# Variants of an antibody Fv against a DUF1653 domain-containing protein

Target, a DUF1653 domain-containing protein from Spirochaetales: MTKDHFLYLIEIQKPLEFSYNGKIYNMTYDKKENGELVIVFGKLYEGKRYDSVGQLLNTAKIENHFFKDMLDII

Starting Fv, numbered sequentially along each chain: VH: EVQLVQSGAEVKKPGASVKVSCKASGYTFTDYPIHWVRQAPGQGLEWIGGISIEYGDTIYRRKFQGRVTMTADTSTSTVYMELSSLRSEDTAVYYCARVSYRGAEYWGQGTLVTVSS VL: DVQVTQSPSSLSASVGDRVTITCRSSQSLSRDNLLTTLSWYLHKPGKAPQLLIYEFSNRASGVPDRFSGSGSGTDFTLTISSLQPEDFATYYCMQGSFLSGTFGQGTKVEIK

Structure prediction before any mutation:
Amino acid sequence: MTKDHFLYLIEIQKPLEFSYNGKIYNMTYDKKENGELVIVFGKLYEGKRYDSVGQLLNTAKIENHFFKDMLDII
Amino acid sequence: EVQLVQSGAEVKKPGASVKVSCKASGYTFTDYPIHWVRQAPGQGLEWIGGISIEYGDTIYRRKFQGRVTMTADTSTSTVYMELSSLRSEDTAVYYCARVSYRGAEYWGQGTLVTVSS
Amino acid sequence: DVQVTQSPSSLSASVGDRVTITCRSSQSLSRDNLLTTLSWYLHKPGKAPQLLIYEFSNRASGVPDRFSGSGSGTDFTLTISSLQPEDFATYYCMQGSFLSGTFGQGTKVEIK
């Protein structure tokens, strides 16, 4: 998917799920105590919390690949 | 090659409704939201609302809540904005714009709506 | 609702002048958010608005280098380093996302 589409799905808080090398990855959402968005991303049941969209795109990896470089497979 | 072409000027009486169209071409219509913006004479730009074509979500500025409706027709790649209970203050040029994470890069030519007694 | 306030409301300037326009948002805008950002537009009578700056400081395609955006948190600035004849227009900041938007009241830049 395009970066625009990906960011839009985060804005509306749409959960995502995809497979990579036989493993399931998902993205879900939570909120901080102040109401700000938290993104939970990783292998199914092993998701890590990211405090912003910027943190997710700059730091998240799947098998040594930055997740931001893999948007076209999801 | 991205183009947004709006319907022609309208003259309305107070209390009537107006429906302005915005036909998109040169891109995948469902991939981008459309926003509507107006400028009344002697005033600044005012955001009215936006519509997600793909998901059908609409968001309206609180000032227009209850008077504005935005719809899309994917078969004709056209967005519509309908504004009801018109007042003289609604006299303005109305613009549609295609929005991405880079902002509103593409705009329609504008539609003059005149509300007069 | 987020409020966005510009200063000044108008100014007079000569060709070659450095022009600075400020924009203040009622809510702090994080550069990490990527969903809600600040942008700058130019608007001339009879024409559609033109995007100048997106995501706080990035120049839109075809926008000359004399335009720059800066700032963070609640305070943002558009700078025109050397005003040109085609730059006499009204300038707007806008805070928005895919499903939101708020324009400042505008700053009219006039010849003097």

All structures and binding effects described here are computed, not measured.

1. The first variant combines VH Y101->H/VL L99->R. VH Y101, in CDR-H3, lies against target K3, D4 and L7, while VL L99, in CDR-L3, touches Y8 on the same target helix and hydrogen-bonds to E11 through its backbone. According to the prediction, this variant binds better than the starting design, and it becomes the current lead. The histidine keeps the tyrosine's contacts and adds a hydrogen bond to target D4, and the arginine now rests against target E11. Both plausibly suit these acidic neighbours, though the pair alone cannot apportion the credit.

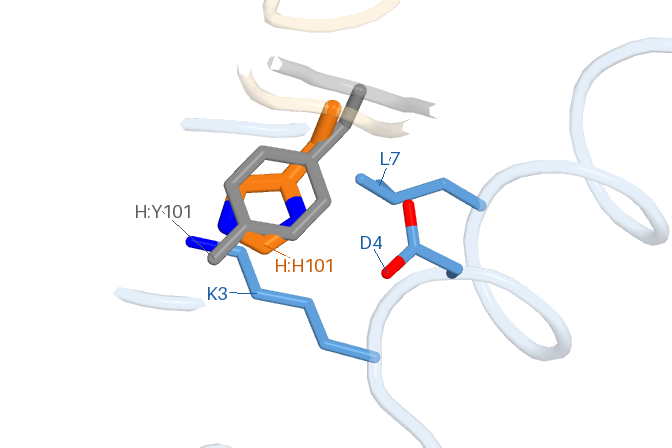
VH Y101->H, with the old side chain in gray, the new one in orange and target K3, D4 and L7 in blue. In every panel, a dashed line is a polar contact in that particular model; only those that persist from model to model count as bonds in the text.

2. In VH D31->E/VL D32->N, the VH aspartate starts out hydrogen-bonded to target H5, and the VL aspartate pairs backbone to backbone with target G54. The Fv bearing these mutations is predicted to hold the target less well than the current lead, which stays. VL N32 keeps the backbone bond, but VH E31 has no lasting contact, and target H5 bonds to VH Y55 instead. Either the longer VH side chain or the lost VL charge could be responsible.

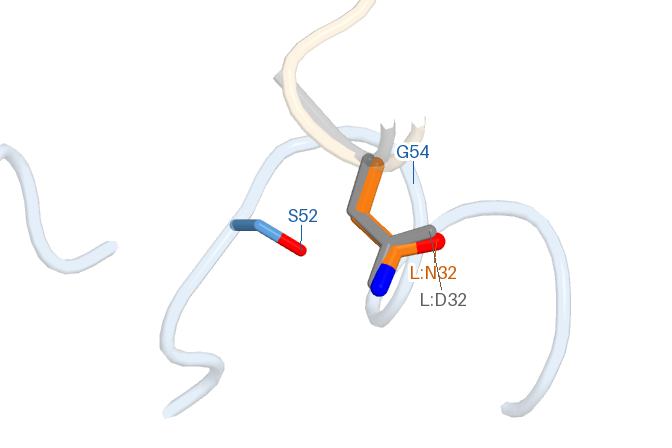
VL D32->N beside target S52 and G54.

3. VH S100->R/VL N33->V changes residues that only graze target D4 and V53, respectively. The double mutation sharply reduces predicted affinity and is dropped. No reliable bound arrangement emerges, so there are no contacts to explain the loss.

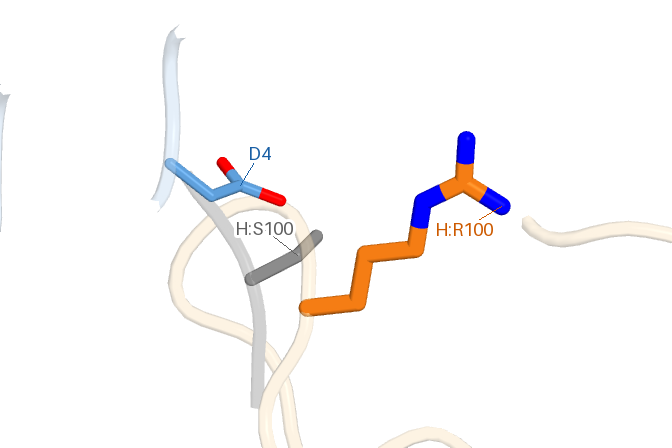
VH S100->R with target D4.

4. VH S100->H replaces the same serine, at the edge of target D4, on its own. Computed binding after this mutation is greatly reduced, and the current lead stands. The histidine gains a hydrogen bond to target D4, but VH Y32 comes away from that residue and VH H101 from target K3. A ring here probably crowds its neighbours by more than the new bond repays.

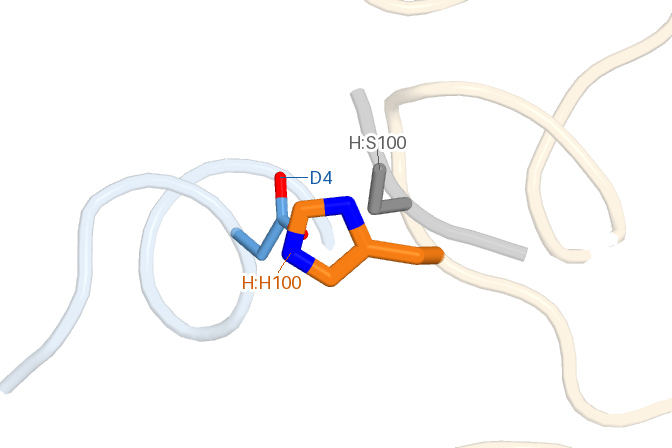
VH S100->H with target D4.

5. VH H101->Y restores tyrosine where histidine lies against target K3, D4 and L7. The bottom line is poorer predicted binding, so histidine stays. Tyrosine preserves the packing and the backbone bond to target D4, but lacks the side-chain hydrogen bond. This isolates a benefit of the histidine and suggests that the bond is its source.

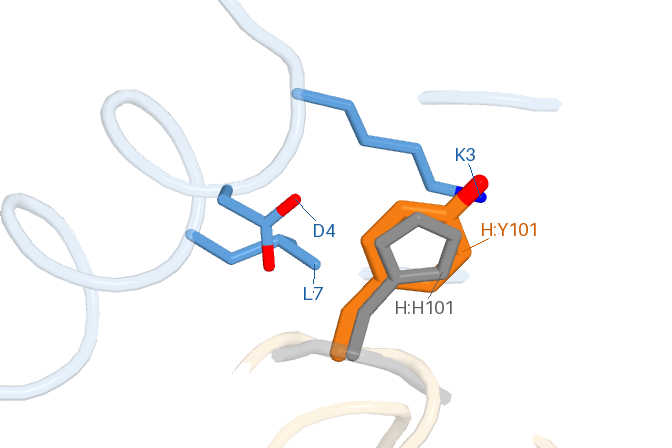
VH H101->Y against target K3, D4 and L7.

6. VL F98->L alters a CDR-L3 residue that covers target D4, L7 and Y8 and makes a backbone bond to target E11. According to the prediction, this variant binds better, and it becomes the current lead. Leucine covers the same residues, although VL 98 and 99 both lose their backbone bonds to target E11. Among other shifts, VH D57 closes on target Y8 and VL D32 gains a backbone bond to target S52. The smaller side chain may let the surrounding loops seat more comfortably.

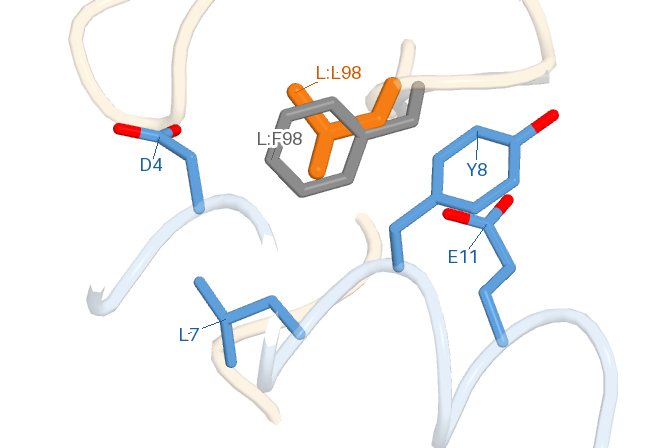
VL F98->L among target D4, L7, Y8 and E11.

7. VL R31->P changes a CDR-L1 residue with no persistent target contact. The Fv bearing it is expected to stick about as well as the current lead, which is retained. Proline makes no lasting contact either, so the position seems to contribute little.

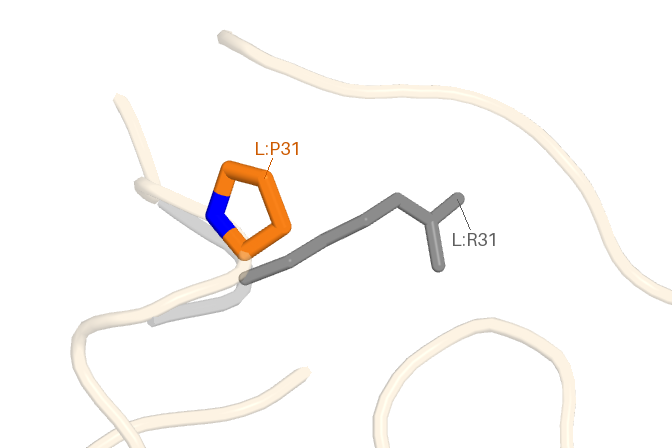
VL R31->P, with no target residue near enough to draw.

8. VL N33->P places proline further along that loop, where asparagine brushes target V53 and G54. The mutation reduces predicted affinity and is not kept. The proline sits clear of the target, and neighbouring VL D32 loses its hydrogen bonds to target S52 and G54. Proline's restricted backbone probably reshapes the loop, and a new salt bridge from VL R31 to target E36 does not make up for it.

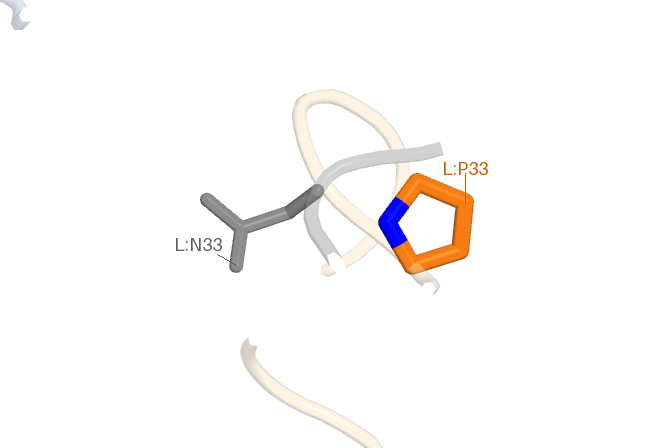
Close-up of VL N33->P.

9. VL R99->F replaces an arginine that now hydrogen-bonds to target Y8 and lies along Y8, E11 and I12. Modelled binding after the change is far weaker, so arginine remains. The complex cannot be placed with confidence, but a rigid, uncharged ring is plausibly a poor partner for target E11.

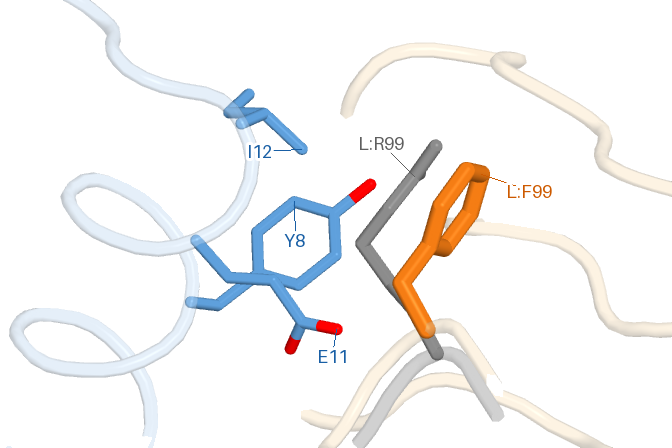
VL R99->F with target Y8, E11 and I12.

10. VL R99->K exchanges that arginine, with the same contacts to target Y8, E11 and I12, for another cation. The net result is poorer predicted binding, and the current lead is unchanged. Lysine keeps the packing but not the hydrogen bond, and VH D57 no longer presses on target Y8. Charge alone seems insufficient, with the guanidinium group's reach and bonding probably mattering too.

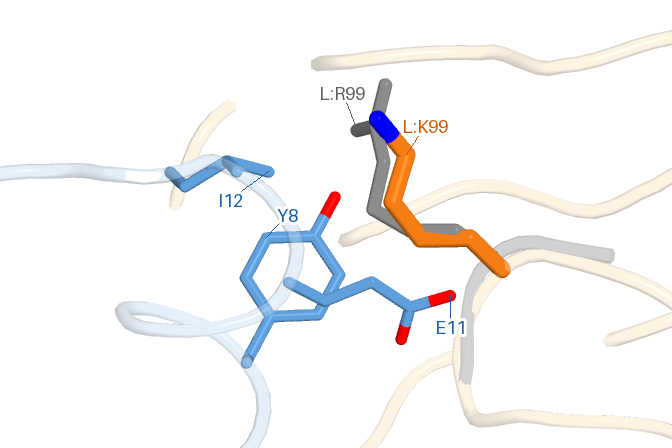
VL R99->K alongside target Y8, E11 and I12.

11. VH H101->K replaces the histidine that bonds to target D4 and contacts K3 and L7. According to the prediction, this variant binds far worse than the current lead, and it is set aside. There is no dependable structure to interpret. Although lysine could in principle pair with target D4, it may lack the flat packing surface that histidine and tyrosine share.

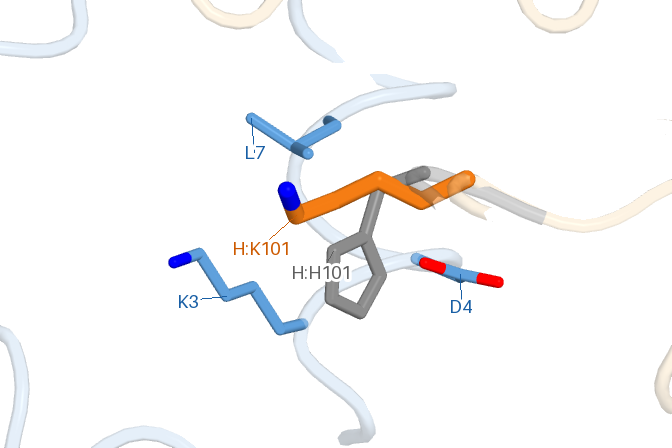
VH H101->K with target K3, D4 and L7.

12. In VH Y55->F/VL L35->W, the tyrosine starts against target Y8 and L9, and the leucine against target L7, I10 and V53. The Fv bearing both mutations is predicted to stick far less well, so neither is carried forward. Phenylalanine adds contacts with target H5 and I12. Tryptophan leaves target L7 and reaches E11 and L37, while VL D32 loses its bonds to target S52. The indole may be too large for this hydrophobic patch, but the missing VH hydroxyl could also contribute.

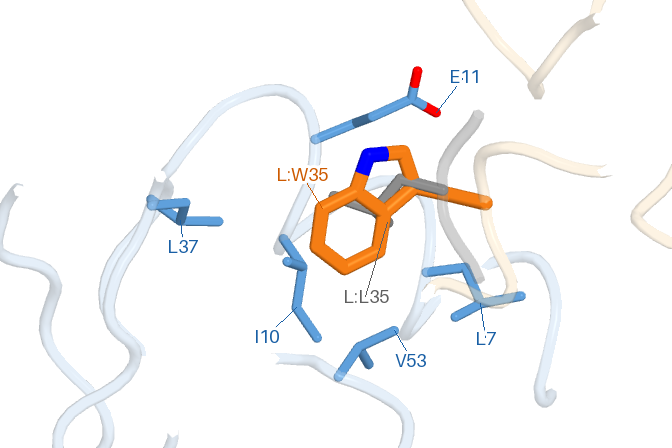
VL L35->W among target L7, I10, E11, L37 and V53.

13. VH S52->Y/VL L98->F changes a serine touching target Y8 and the leucine over target D4, L7 and Y8. Computed binding afterwards is essentially unchanged, and the current lead stays. Both rings keep those contacts, and the CDR-L3 backbone bonds to target E11 return, while VL R99 loses its bond to target Y8. Since leucine outranks phenylalanine in variant 6, the tyrosine may be offsetting a cost, though it is not tested alone.

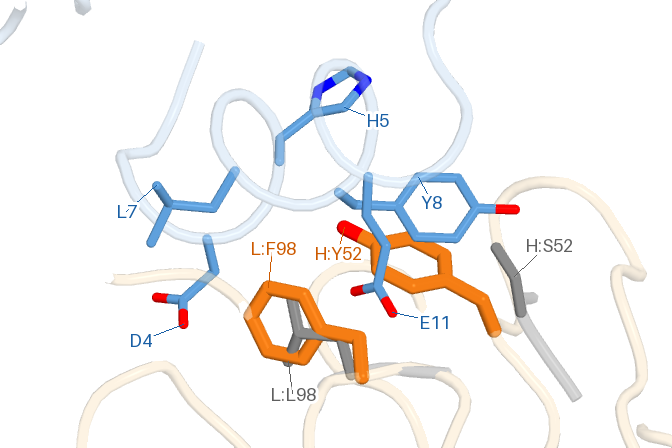
VH S52->Y/VL L98->F around target D4, H5, L7, Y8 and E11.

14. VH D31->E/VL L34->I alters an aspartate that now only skims target D4 and H5, and a leucine resting on target V53 and G54. The verdict is poorer predicted binding, and the pair is dropped. The glutamate again finds no stable partner. Isoleucine trades target G54 for L7, and VL D32 loses its bonds to target S52. Branching near the backbone may displace CDR-L1, but VH D31->E is shared with variant 2 and is also a suspect.

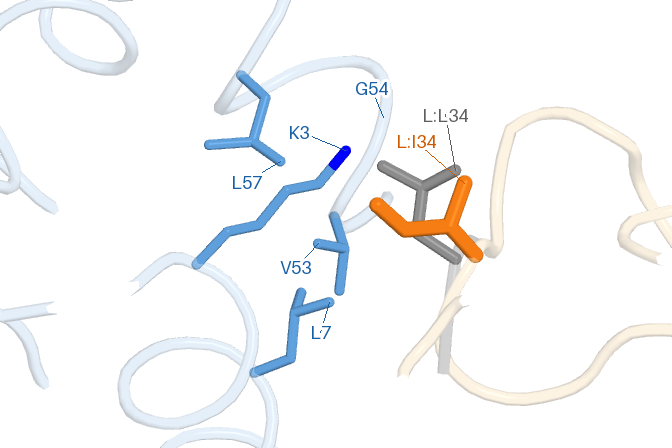
VL L34->I with target K3, L7, V53, G54 and L57.

15. VH E54->V/VH D57->V replaces two CDR-H2 carboxylates, the first lightly touching target H5 and the second packed against and hydrogen-bonded to target Y8. According to the prediction, this variant binds worse than the current lead, which stands. VH V54 remains marginal, while VH V57 only grazes target Y8. The lost hydrogen bond is the likelier cause, though the mutations are not separated.

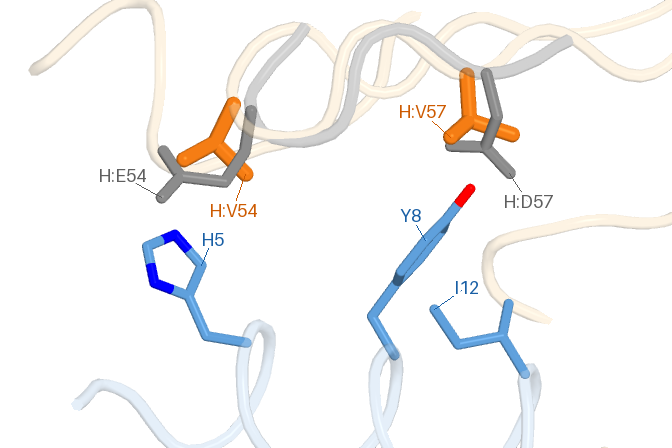
VH E54->V/VH D57->V near target H5, Y8 and I12.

16. VL R99->Y puts tyrosine in place of the arginine that bonds to target Y8 and runs past E11 and I12. The Fv bearing it is predicted to hold the target far more weakly, and arginine is kept. As with phenylalanine, no trustworthy complex emerges. A hydroxyl apparently does not make an aromatic ring acceptable here.

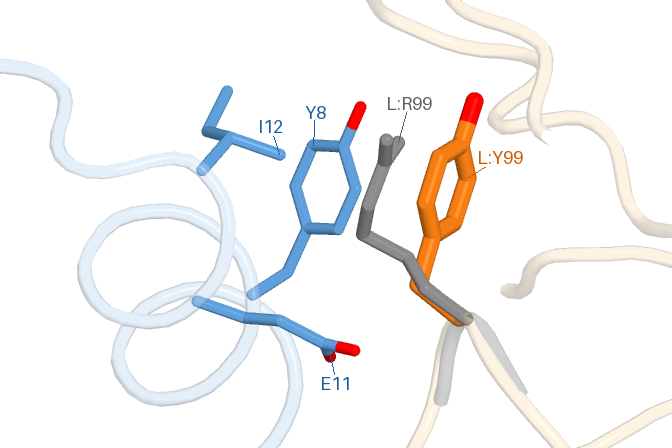
VL R99->Y with target Y8, E11 and I12.

17. VH G56->I adds a side chain to a CDR-H2 glycine that has no sustained target contact. The mutation enhances predicted affinity, and this variant becomes the current lead. Isoleucine also stays off the target, but adjacent VH Y55 gains a hydrogen bond to the backbone of target H5 and contact with I12. VH P33 meets target Y8, while VL R99 gives up its bond to that residue. The benefit is probably indirect, through a change in how the loop sits.

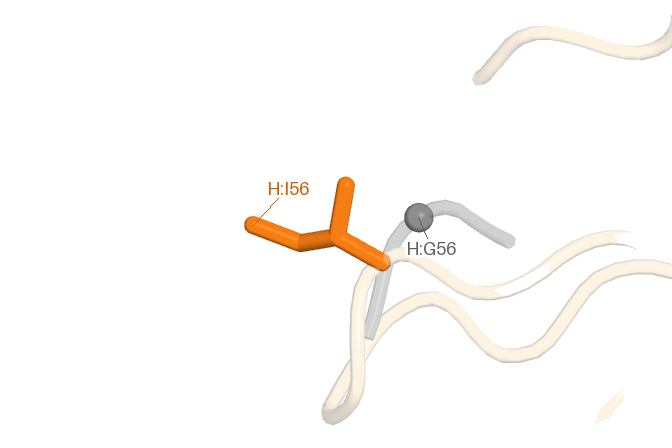
Close-up of VH G56->I.

18. VH S100->A removes the hydroxyl from the serine bordering target D4. Modelled binding after this mutation is reduced, so serine stays. Alanine touches target D4 just as lightly, while target H5 loses contacts with VH T30 and Y55 and gains a bond to VH D31. The local contacts do not explain the loss, but together with the larger replacements it suggests a need for something both small and polar.

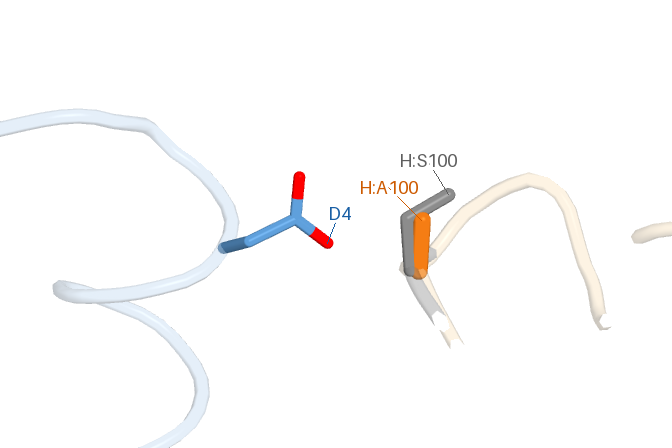
VH S100->A with target D4.

The best design overall is variant 17, which carries VH G56->I/VH Y101->H/VL F98->L/VL L99->R. It is predicted to bind far better than the starting Fv, and its interface is modelled with confidence.

Its sequence: VH: EVQLVQSGAEVKKPGASVKVSCKASGYTFTDYPIHWVRQAPGQGLEWIGGISIEYIDTIYRRKFQGRVTMTADTSTSTVYMELSSLRSEDTAVYYCARVSHRGAEYWGQGTLVTVSS VL: DVQVTQSPSSLSASVGDRVTITCRSSQSLSRDNLLTTLSWYLHKPGKAPQLLIYEFSNRASGVPDRFSGSGSGTDFTLTISSLQPEDFATYYCMQGSLRSGTFGQGTKVEIK

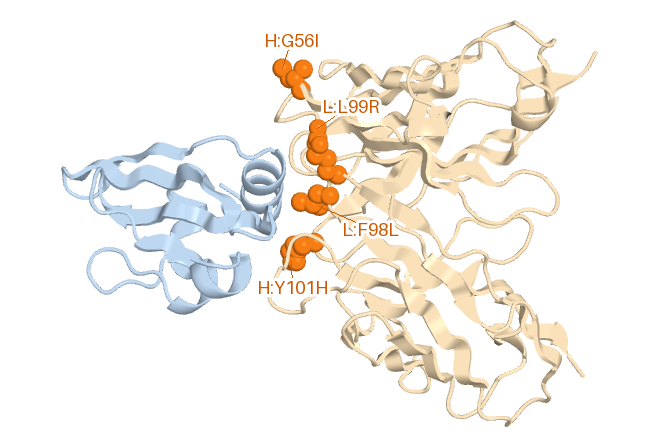
The whole final complex, with the target in pale blue, the Fv in pale orange and the side chains that differ from the start as orange spheres.

The predictions favor a binder that covers the target helix from K3 to I12 and gives its polar groups partners. At target D4, they prefer histidine at VH 101, which both packs and hydrogen-bonds, next to a small, polar serine at VH 100. Target Y8 is enclosed by VH P33, S52, Y55 and D57 and by VL L98 and R99, with VH D57 supplying a hydrogen bond. Leucine does better than phenylalanine at VL 98 when compared alone. Arginine is preferred at VL 99, beside target E11, which also accepts a hydrogen bond from VL S97. Isoleucine at VH 56 helps without steady contact of its own.

In CDR-L1, the favored design keeps leucines at VL 34 and 35 over the hydrophobic patch of target L7, I10 and V53, with VL D32 bonded to target S52 and G54. The predictions argue against aromatics or lysine at VL 99, lysine at VH 101, bulk or alanine at VH 100, and proline at VL 33. Tryptophan at VL 35, valine at VH 57 and glutamate at VH 31 also look unfavorable, although each appears only alongside another mutation.